Q: The target is a cystatin domain-containing protein from Opisthorchiidae: MWVSLVVAFACLSVYETQAYRFGLLGGYSQPECPTDEQQKMFSSMIQQSGQENGLSELDGSSTVDVLQVEMQIVQGTNYRGLVRVNDNDCYTVVIHEDLPNQYGSDGPYSILGVNDAECSPEIDC
The starting nanobody, numbered sequentially along its chain, is: QVQLVETGGGLVQPGGSLRLSCTASGFFLILKRPTWYRQAPGKQRELVAVIVGLEATTNYTDSVRGRFTISRDNTKNMVYLQMNSLKPEDTAVYYCNVNDDDSWGQGTQVTVSS

Predicted starting complex, target first:
Amino acid sequence: MWVSLVVAFACLSVYETQAYRFGLLGGYSQPECPTDEQQKMFSSMIQQSGQENGLSELDGSSTVDVLQVEMQIVQGTNYRGLVRVNDNDCYTVVIHEDLPNQYGSDGPYSILGVNDAECSPEIDC
Amino acid sequence: QVQLVETGGGLVQPGGSLRLSCTASGFFLILKRPTWYRQAPGKQRELVAVIVGLEATTNYTDSVRGRFTISRDNTKNMVYLQMNSLKPEDTAVYYCNVNDDDSWGQGTQVTVSS
Repeated sequence: MWVSLVVAFACLSVYETQAYRFGLLGGYSQPECPTDEQQKMFSSMIQQSGQENGLSELDGSSTVDVLQVEMQIVQGTNYRGLVRVNDNDCYTVVIHEDLPNQYGSDGPYSILGVNDAECSPEIDC
Repeated sequence: QVQLVETGGGLVQPGGSLRLSCTASGFFLILKRPTWYRQAPGKQRELVAVIVGLEATTNYTDSVRGRFTISRDNTKNMVYLQMNSLKPEDTAVYYCNVNDDDSWGQGTQVTVSS
């Protein structure tokens, strides 16, 4: 809000930086290449829970390749991955990670949604 | 079926080091909250260290902070505990678990004695 010129500028600069880093503006981050951990998390969640969450044609031999990942800071973190299944069809899969102190017996991850997508990542990994 | 097998314990002198390993089967460890516990004779089992999330966020009980390091290898489905600067009061059976009271393993004994 309004404060003295010197203190306000210093405080606003710090607050604006923190808000930008935490995605307070309601958006997902820029797309990035998946880390190995992100790839493993997506493939494991999709193999464990993908069939009941919209990927009904998965089987034990299906492959999952994560083409890009975006992050949204909420109560926890939403990971939005563009994934390619069986080198053929692409989907946007959103997986939520709970805050570290909010875990249930099933672990910290849940699939929030799966939607059909074009296999057109915004970045080249 | 969750199964967890602890290895790497042994007898060590004070100030020594050990690395414990935990092998998980029947589930994907990356999707869980791997935690090391320990239980000394006549005492309740206590939390030692936890690692969680893709950022690999860790936390430790105060008595081991700065001496013990939890880590994991999600491709091998393993979690580790590096124990440095060991003290006699670290003597205990060490267990790993993923918050599942029905899946405790036999644990691995760590004895710190001169």

A: Every structure, gain, loss and neutral effect described here is a computational estimate, not a measurement.

Q: Will the target be bound less tightly after I30R and L54I?

A: Yes, far less tightly, the predictions say. In the starting binder, Ile30 in CDR1 rests against the target's Lys40 and Met41, while Leu54 in CDR2 nestles among target residues Glu37, Gln38, Met41, Tyr79 and Tyr109. The variant has no reliable placement, and neither mutation can be blamed alone.

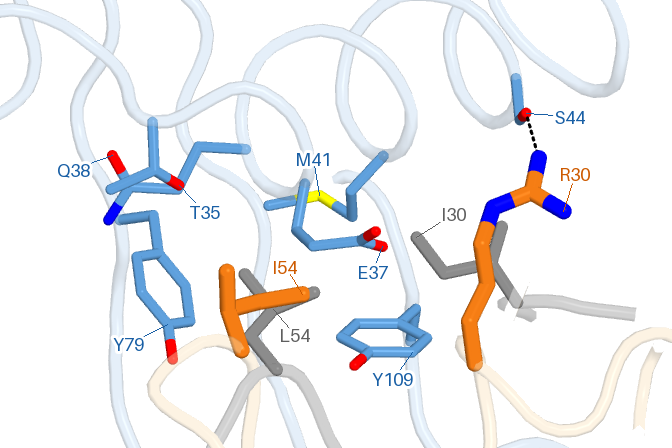
I30R and L54I near the target's Glu37, Met41 and Tyr79, with old side chains gray, new ones orange and target residues blue. Each close-up shows one of several predicted models, with close polar atoms joined by dashes; the discussion ignores those that don't recur across predictions.

Q: In a word or two, what is the binding consequence of L54S?

A: Steep decline, as modelled, with no dependable pose. Besides its packing, Leu54 makes backbone hydrogen bonds to the target's Glu97 and Tyr109. Serine has the same backbone atoms, so the loss of hydrophobic bulk is the likely cause.

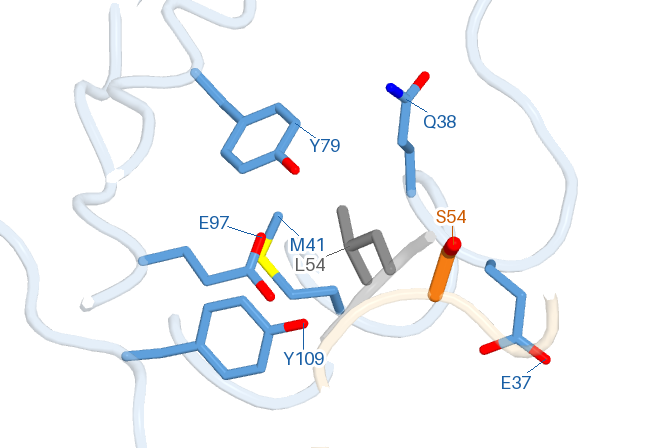
L54S among the target's Glu37, Gln38, Met41 and Tyr79.

Q: How does G53I affect complex formation?

A: It is predicted to be strongly disfavoured, and no convincing complex emerges. The binder's Gly53 only grazes the target's Glu97 and Tyr109. A side chain here may lack room or distort CDR2.

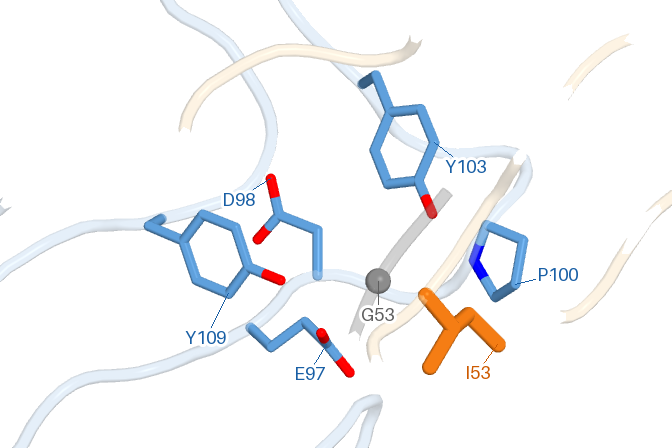
G53I laid onto the earlier pose, near the target's Glu97 and Tyr109.

Q: Do I30A and L31V loosen binding?

A: Yes, greatly, by prediction, leaving the pose uncertain. The binder's Leu31 lies against the target's Ser44, Met45, Gln48 and Tyr109. Shortening it together with Ile30 plausibly strips away CDR1 packing, though their shares are unknown.

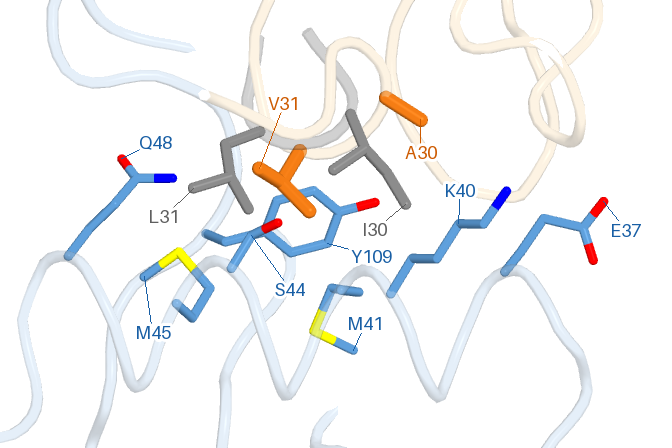
I30A and L31V beside the target's Lys40, Met41 and Ser44.

Q: Briefly, what does F28L do to binding?

A: A large predicted decline, so the starting design remains the incumbent. Phe28 in CDR1 leans on the target's Ser44, and with leucine the binder finds no trustworthy pose. That modest contact hardly explains so large a loss.

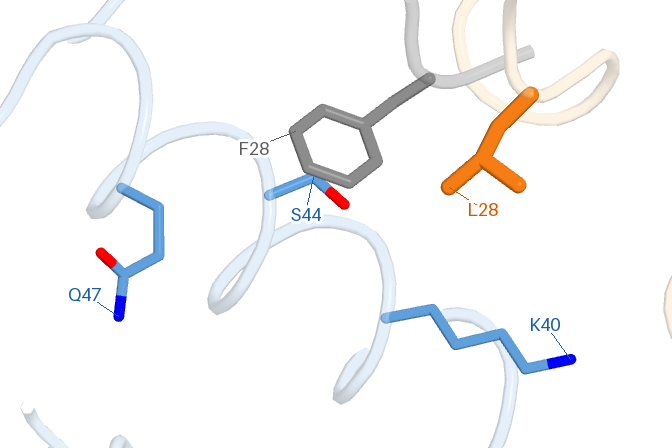
F28L near the target's Lys40, Ser44 and Gln47.

Q: What is the outcome of F28D for complex formation?

A: It is predicted to be strongly favoured, and this candidate becomes the incumbent. Asp28 trades the Ser44 contact for a salt bridge with Lys40 on the target's helix. The binder's Glu55 now packs against target Thr77 and hydrogen-bonds to Tyr79 and, through backbone, to Glu97. Meanwhile binder Ile30 leaves Lys40 and Met41, and Leu31 leaves Ser44. Charge pairing, which neither phenylalanine nor leucine offers, probably helps settle this arrangement.

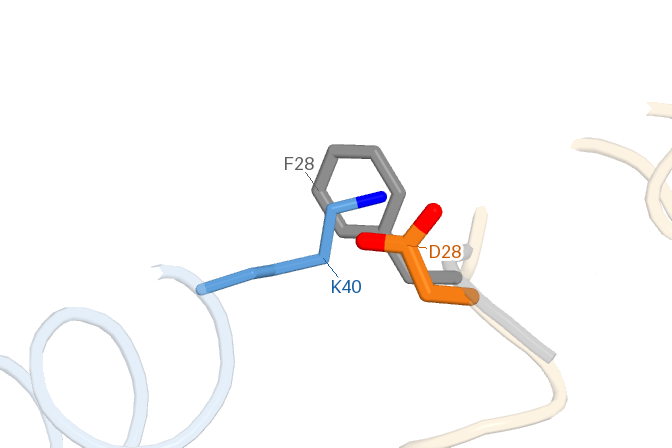
F28D beside the target's Lys40, with the old binder laid onto the new pose.

Q: Is the target held less tightly with V52I and L54F?

A: Yes, the modelled hold is much weaker, with no reliable pose. Val52 in CDR2 sits against the target's Pro100 and Pro108, and Leu54 is closely surrounded. Enlarging both may overcrowd the site.

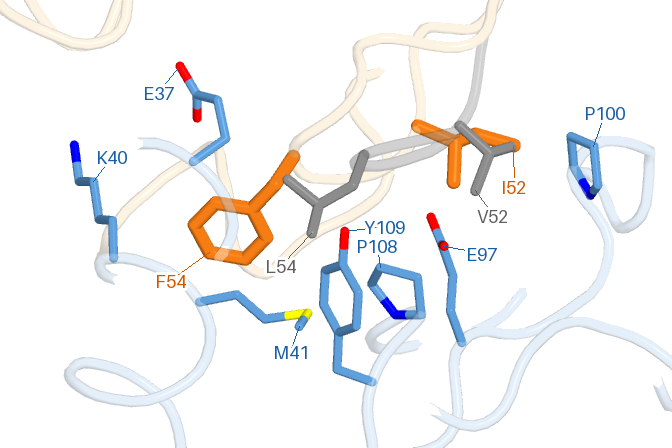
V52I and L54F near the target's Met41, Pro100 and Pro108.

Q: In short, how does binding respond to I30F and P34N?

A: Improvement is predicted, and both mutations enter the incumbent. Binder Ile30 touches the target's Glu37, whereas Phe30 spans Glu37 and Lys40, perhaps because a broad ring covers their aliphatic stems. Binder position 34 has no steady contact before or after. The binder's Asn99 gains a hydrogen bond to the backbone of target Gly107, while its Arg33 loses one to that of Gln102. The credit cannot be divided between the mutations.

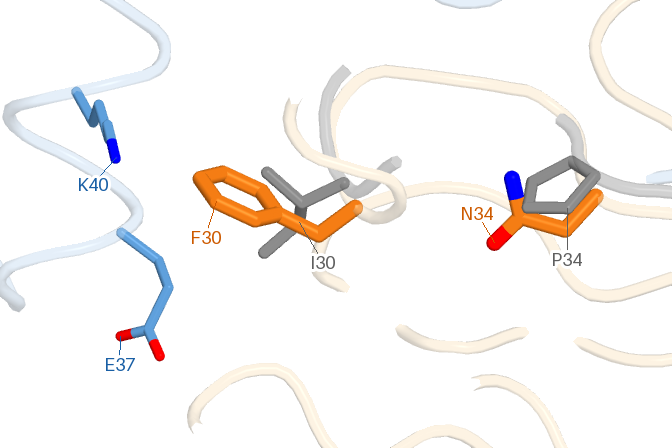
I30F and P34N, with the target's Glu37 and Lys40.

Q: What does V50M mean for complex formation?

A: It is predicted to be disfavoured. Val50 in CDR2 packs against the target's Pro100, but Met50 merely brushes Pro100 and Tyr103. CDR1 gains contacts with target Met41 and Ser44, yet the binder loses the Asp28 salt bridge and the Glu55 hydrogen bonds. The longer side chain may shift the whole fit.

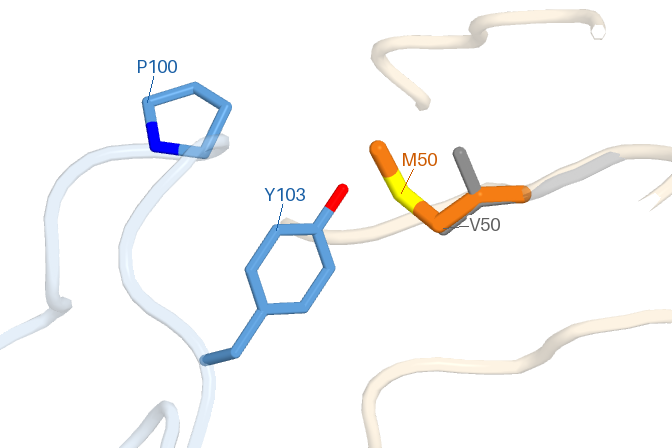
V50M near the target's Pro100 and Tyr103, with the old binder laid onto the new pose.

Q: Will T57S and D101R weaken binding?

A: Yes, it is expected to weaken. Ser57 in CDR2 keeps threonine's contact with the target's Pro100, and position 101 in CDR3 has no lasting contact either way. Although CDR1 adds contacts, binder Val50 leaves Pro100 and Glu55 loses its hydrogen bonds, suggesting an indirect effect.

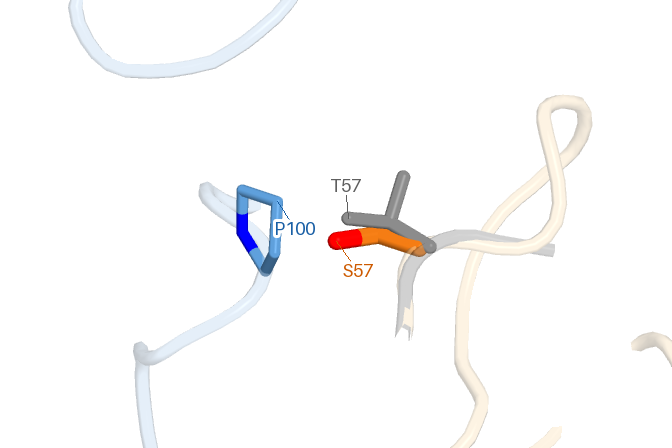
T57S beside the target's Pro100, with the old binder laid onto the new pose.

Q: And, T57S with T58V?

A: Improvement, as computed, making this the incumbent. Binder position 57 still packs against the target's Pro100 and position 58 still only skims it, so the contacts do not explain the gain. Since Ser57 appears in both this candidate and the previous one, its partner mutation seems to matter.

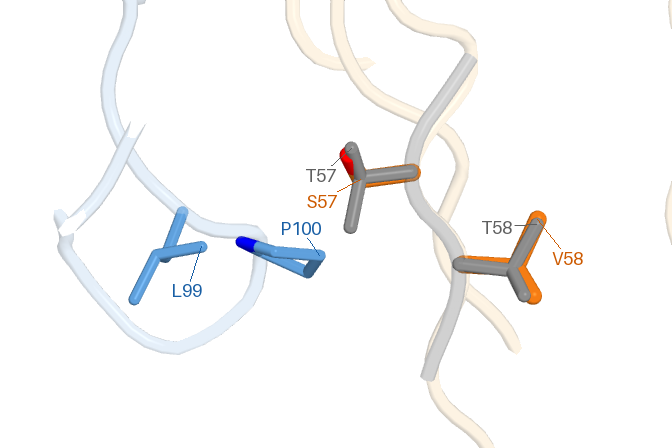
T57S and T58V beside the target's Leu99 and Pro100.

Q: How does complex formation fare with F30R and S57D?

A: It is predicted to be heavily disfavoured, without a credible pose. Arginine replaces the binder's ring over target Glu37 and Lys40, and aspartate brings a charge next to the target's nonpolar Pro100. Either could be responsible.

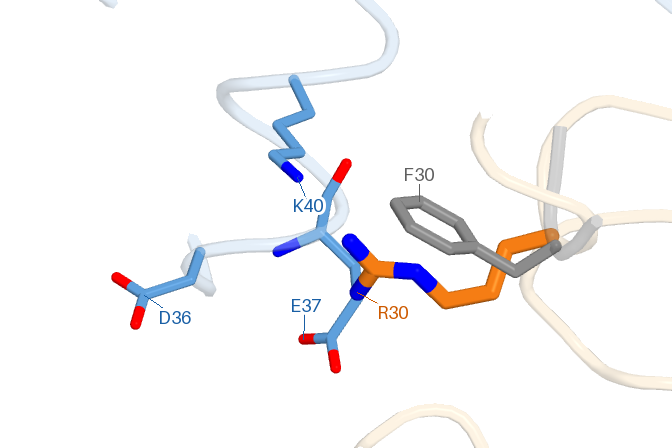
F30R laid onto the earlier pose, near the target's Asp36, Glu37 and Lys40.

Q: Is binding looser after V52S and S57T?

A: Yes, looser in the model. Binder Ser52 keeps the target's Pro100 but loses Pro108, while Thr57 stays on Pro100. Binder Asn59 also leaves Pro100, though Phe30 gains a backbone hydrogen bond to target Tyr109. Thinner cover of the prolines is a plausible cause, but neither mutation is isolated.

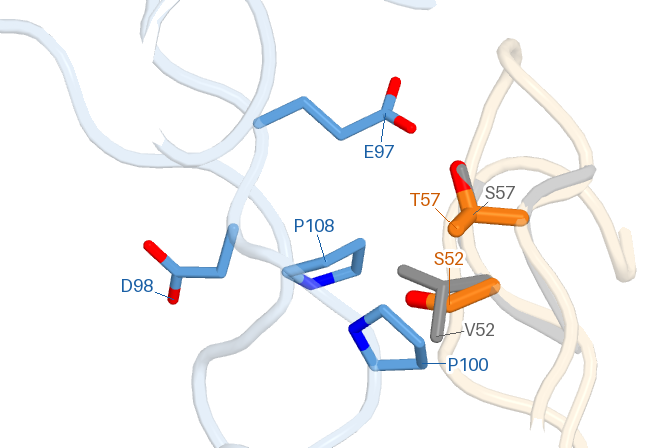
V52S and S57T near the target's Pro100 and Pro108.

Q: Sum up the effect of G53E and V58T on binding.

A: Sharp predicted decline, with no settled pose. Glutamate at binder position 53 would put bulk and like charge near the target's Glu97, while position 58 barely reaches Pro100 in the incumbent. Given the G53I result, losing glycine is the likelier cause.

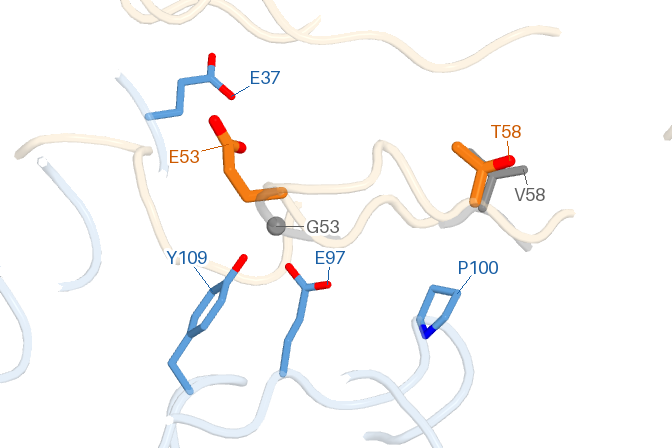
G53E and V58T near the target's Glu97, Pro100 and Tyr109.

Q: What does K32Y do to complex formation?

A: It is predicted to leave it about unchanged, so the incumbent stays. Lysine and tyrosine at this CDR1 position both just brush the target's Pro108, which probably explains the indifference.

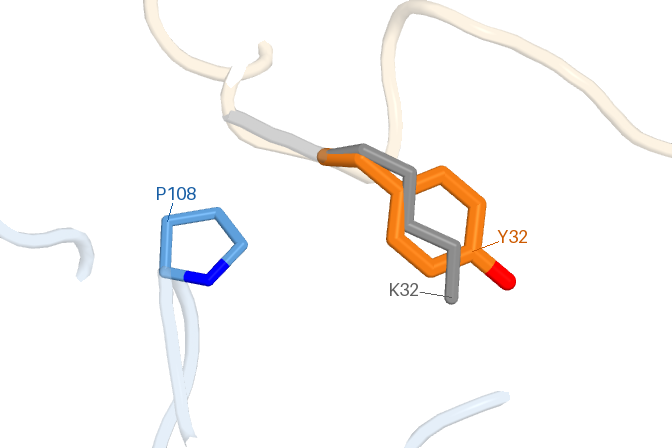
K32Y beside the target's Pro108.

Q: Will the target be bound less tightly after L54F and S57T?

A: Yes, far less tightly, by prediction. Binder Phe54 keeps leucine's packing partners and adds target Tyr109, but loses the backbone hydrogen bond to Glu97, while Thr57 stays on Pro100. Binder Leu31 gains target Met45 and Tyr109. However, the Asp28 salt bridge breaks, Phe30 leaves Glu37, Val50 leaves Pro100, and the binder's Glu55 comes close to the like-charged Glu97. The ring may wedge the interface out of place, though S57T could contribute.

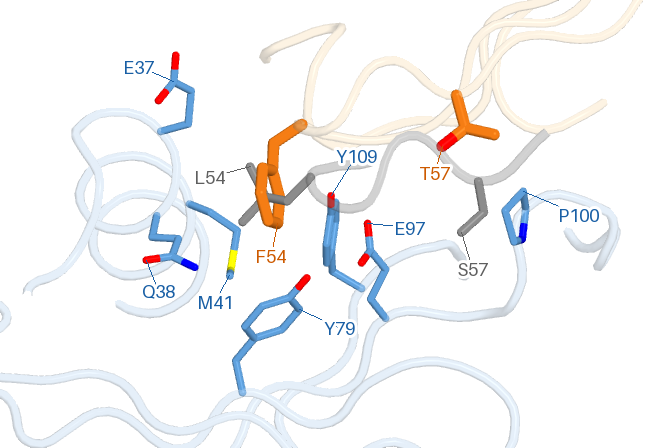
L54F and S57T with the target's Met41, Tyr79, Glu97 and Pro100.

Q: Which design is best overall?

A: The one carrying F28D, I30F, P34N, T57S and T58V, predicted to bind far better than the start and with a confidently modelled interface: QVQLVETGGGLVQPGGSLRLSCTASGFDLFLKRNTWYRQAPGKQRELVAVIVGLEASVNYTDSVRGRFTISRDNTKNMVYLQMNSLKPEDTAVYYCNVNDDDSWGQGTQVTVSS

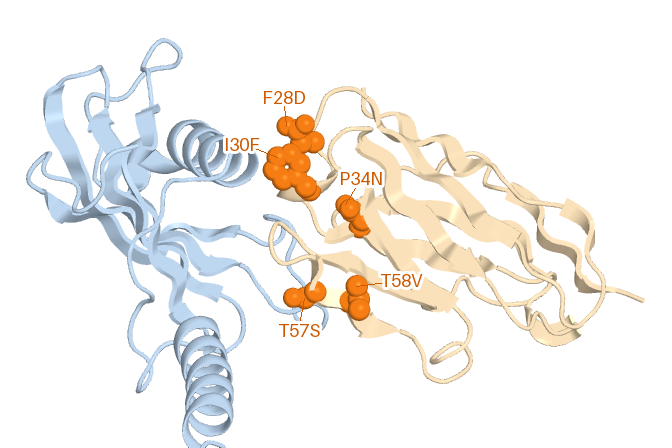
The whole final complex, with the target pale blue, the binder pale orange and side chains that differ from the start as orange spheres.

Q: What does this target want from a binder?

A: The predictions favour leucine at binder position 54, fitted among the target's Glu37, Gln38, Met41 and Tyr79, with glycine before it and Glu55 after it hydrogen-bonding to Tyr79 and Glu97. Along the target's helix, they favour an acidic residue at binder position 28 for Lys40, with Phe30 over Glu37 and Lys40, and Leu31 on Met41. The target's Pro100 appears to suit compact, uncharged neighbours, namely the binder's Val50, Val52, Ser57 and Asn59, with Val52 also covering Pro108.

They argue against adding a side chain at binder position 53, replacing Leu54 or lengthening Val50. Arginine at 30 and aspartate at 57 are suspect too, though seen only in paired mutations. Extra CDR1 packing is not predicted to compensate when the Asp28 salt bridge or the Glu55 hydrogen bonds are lost.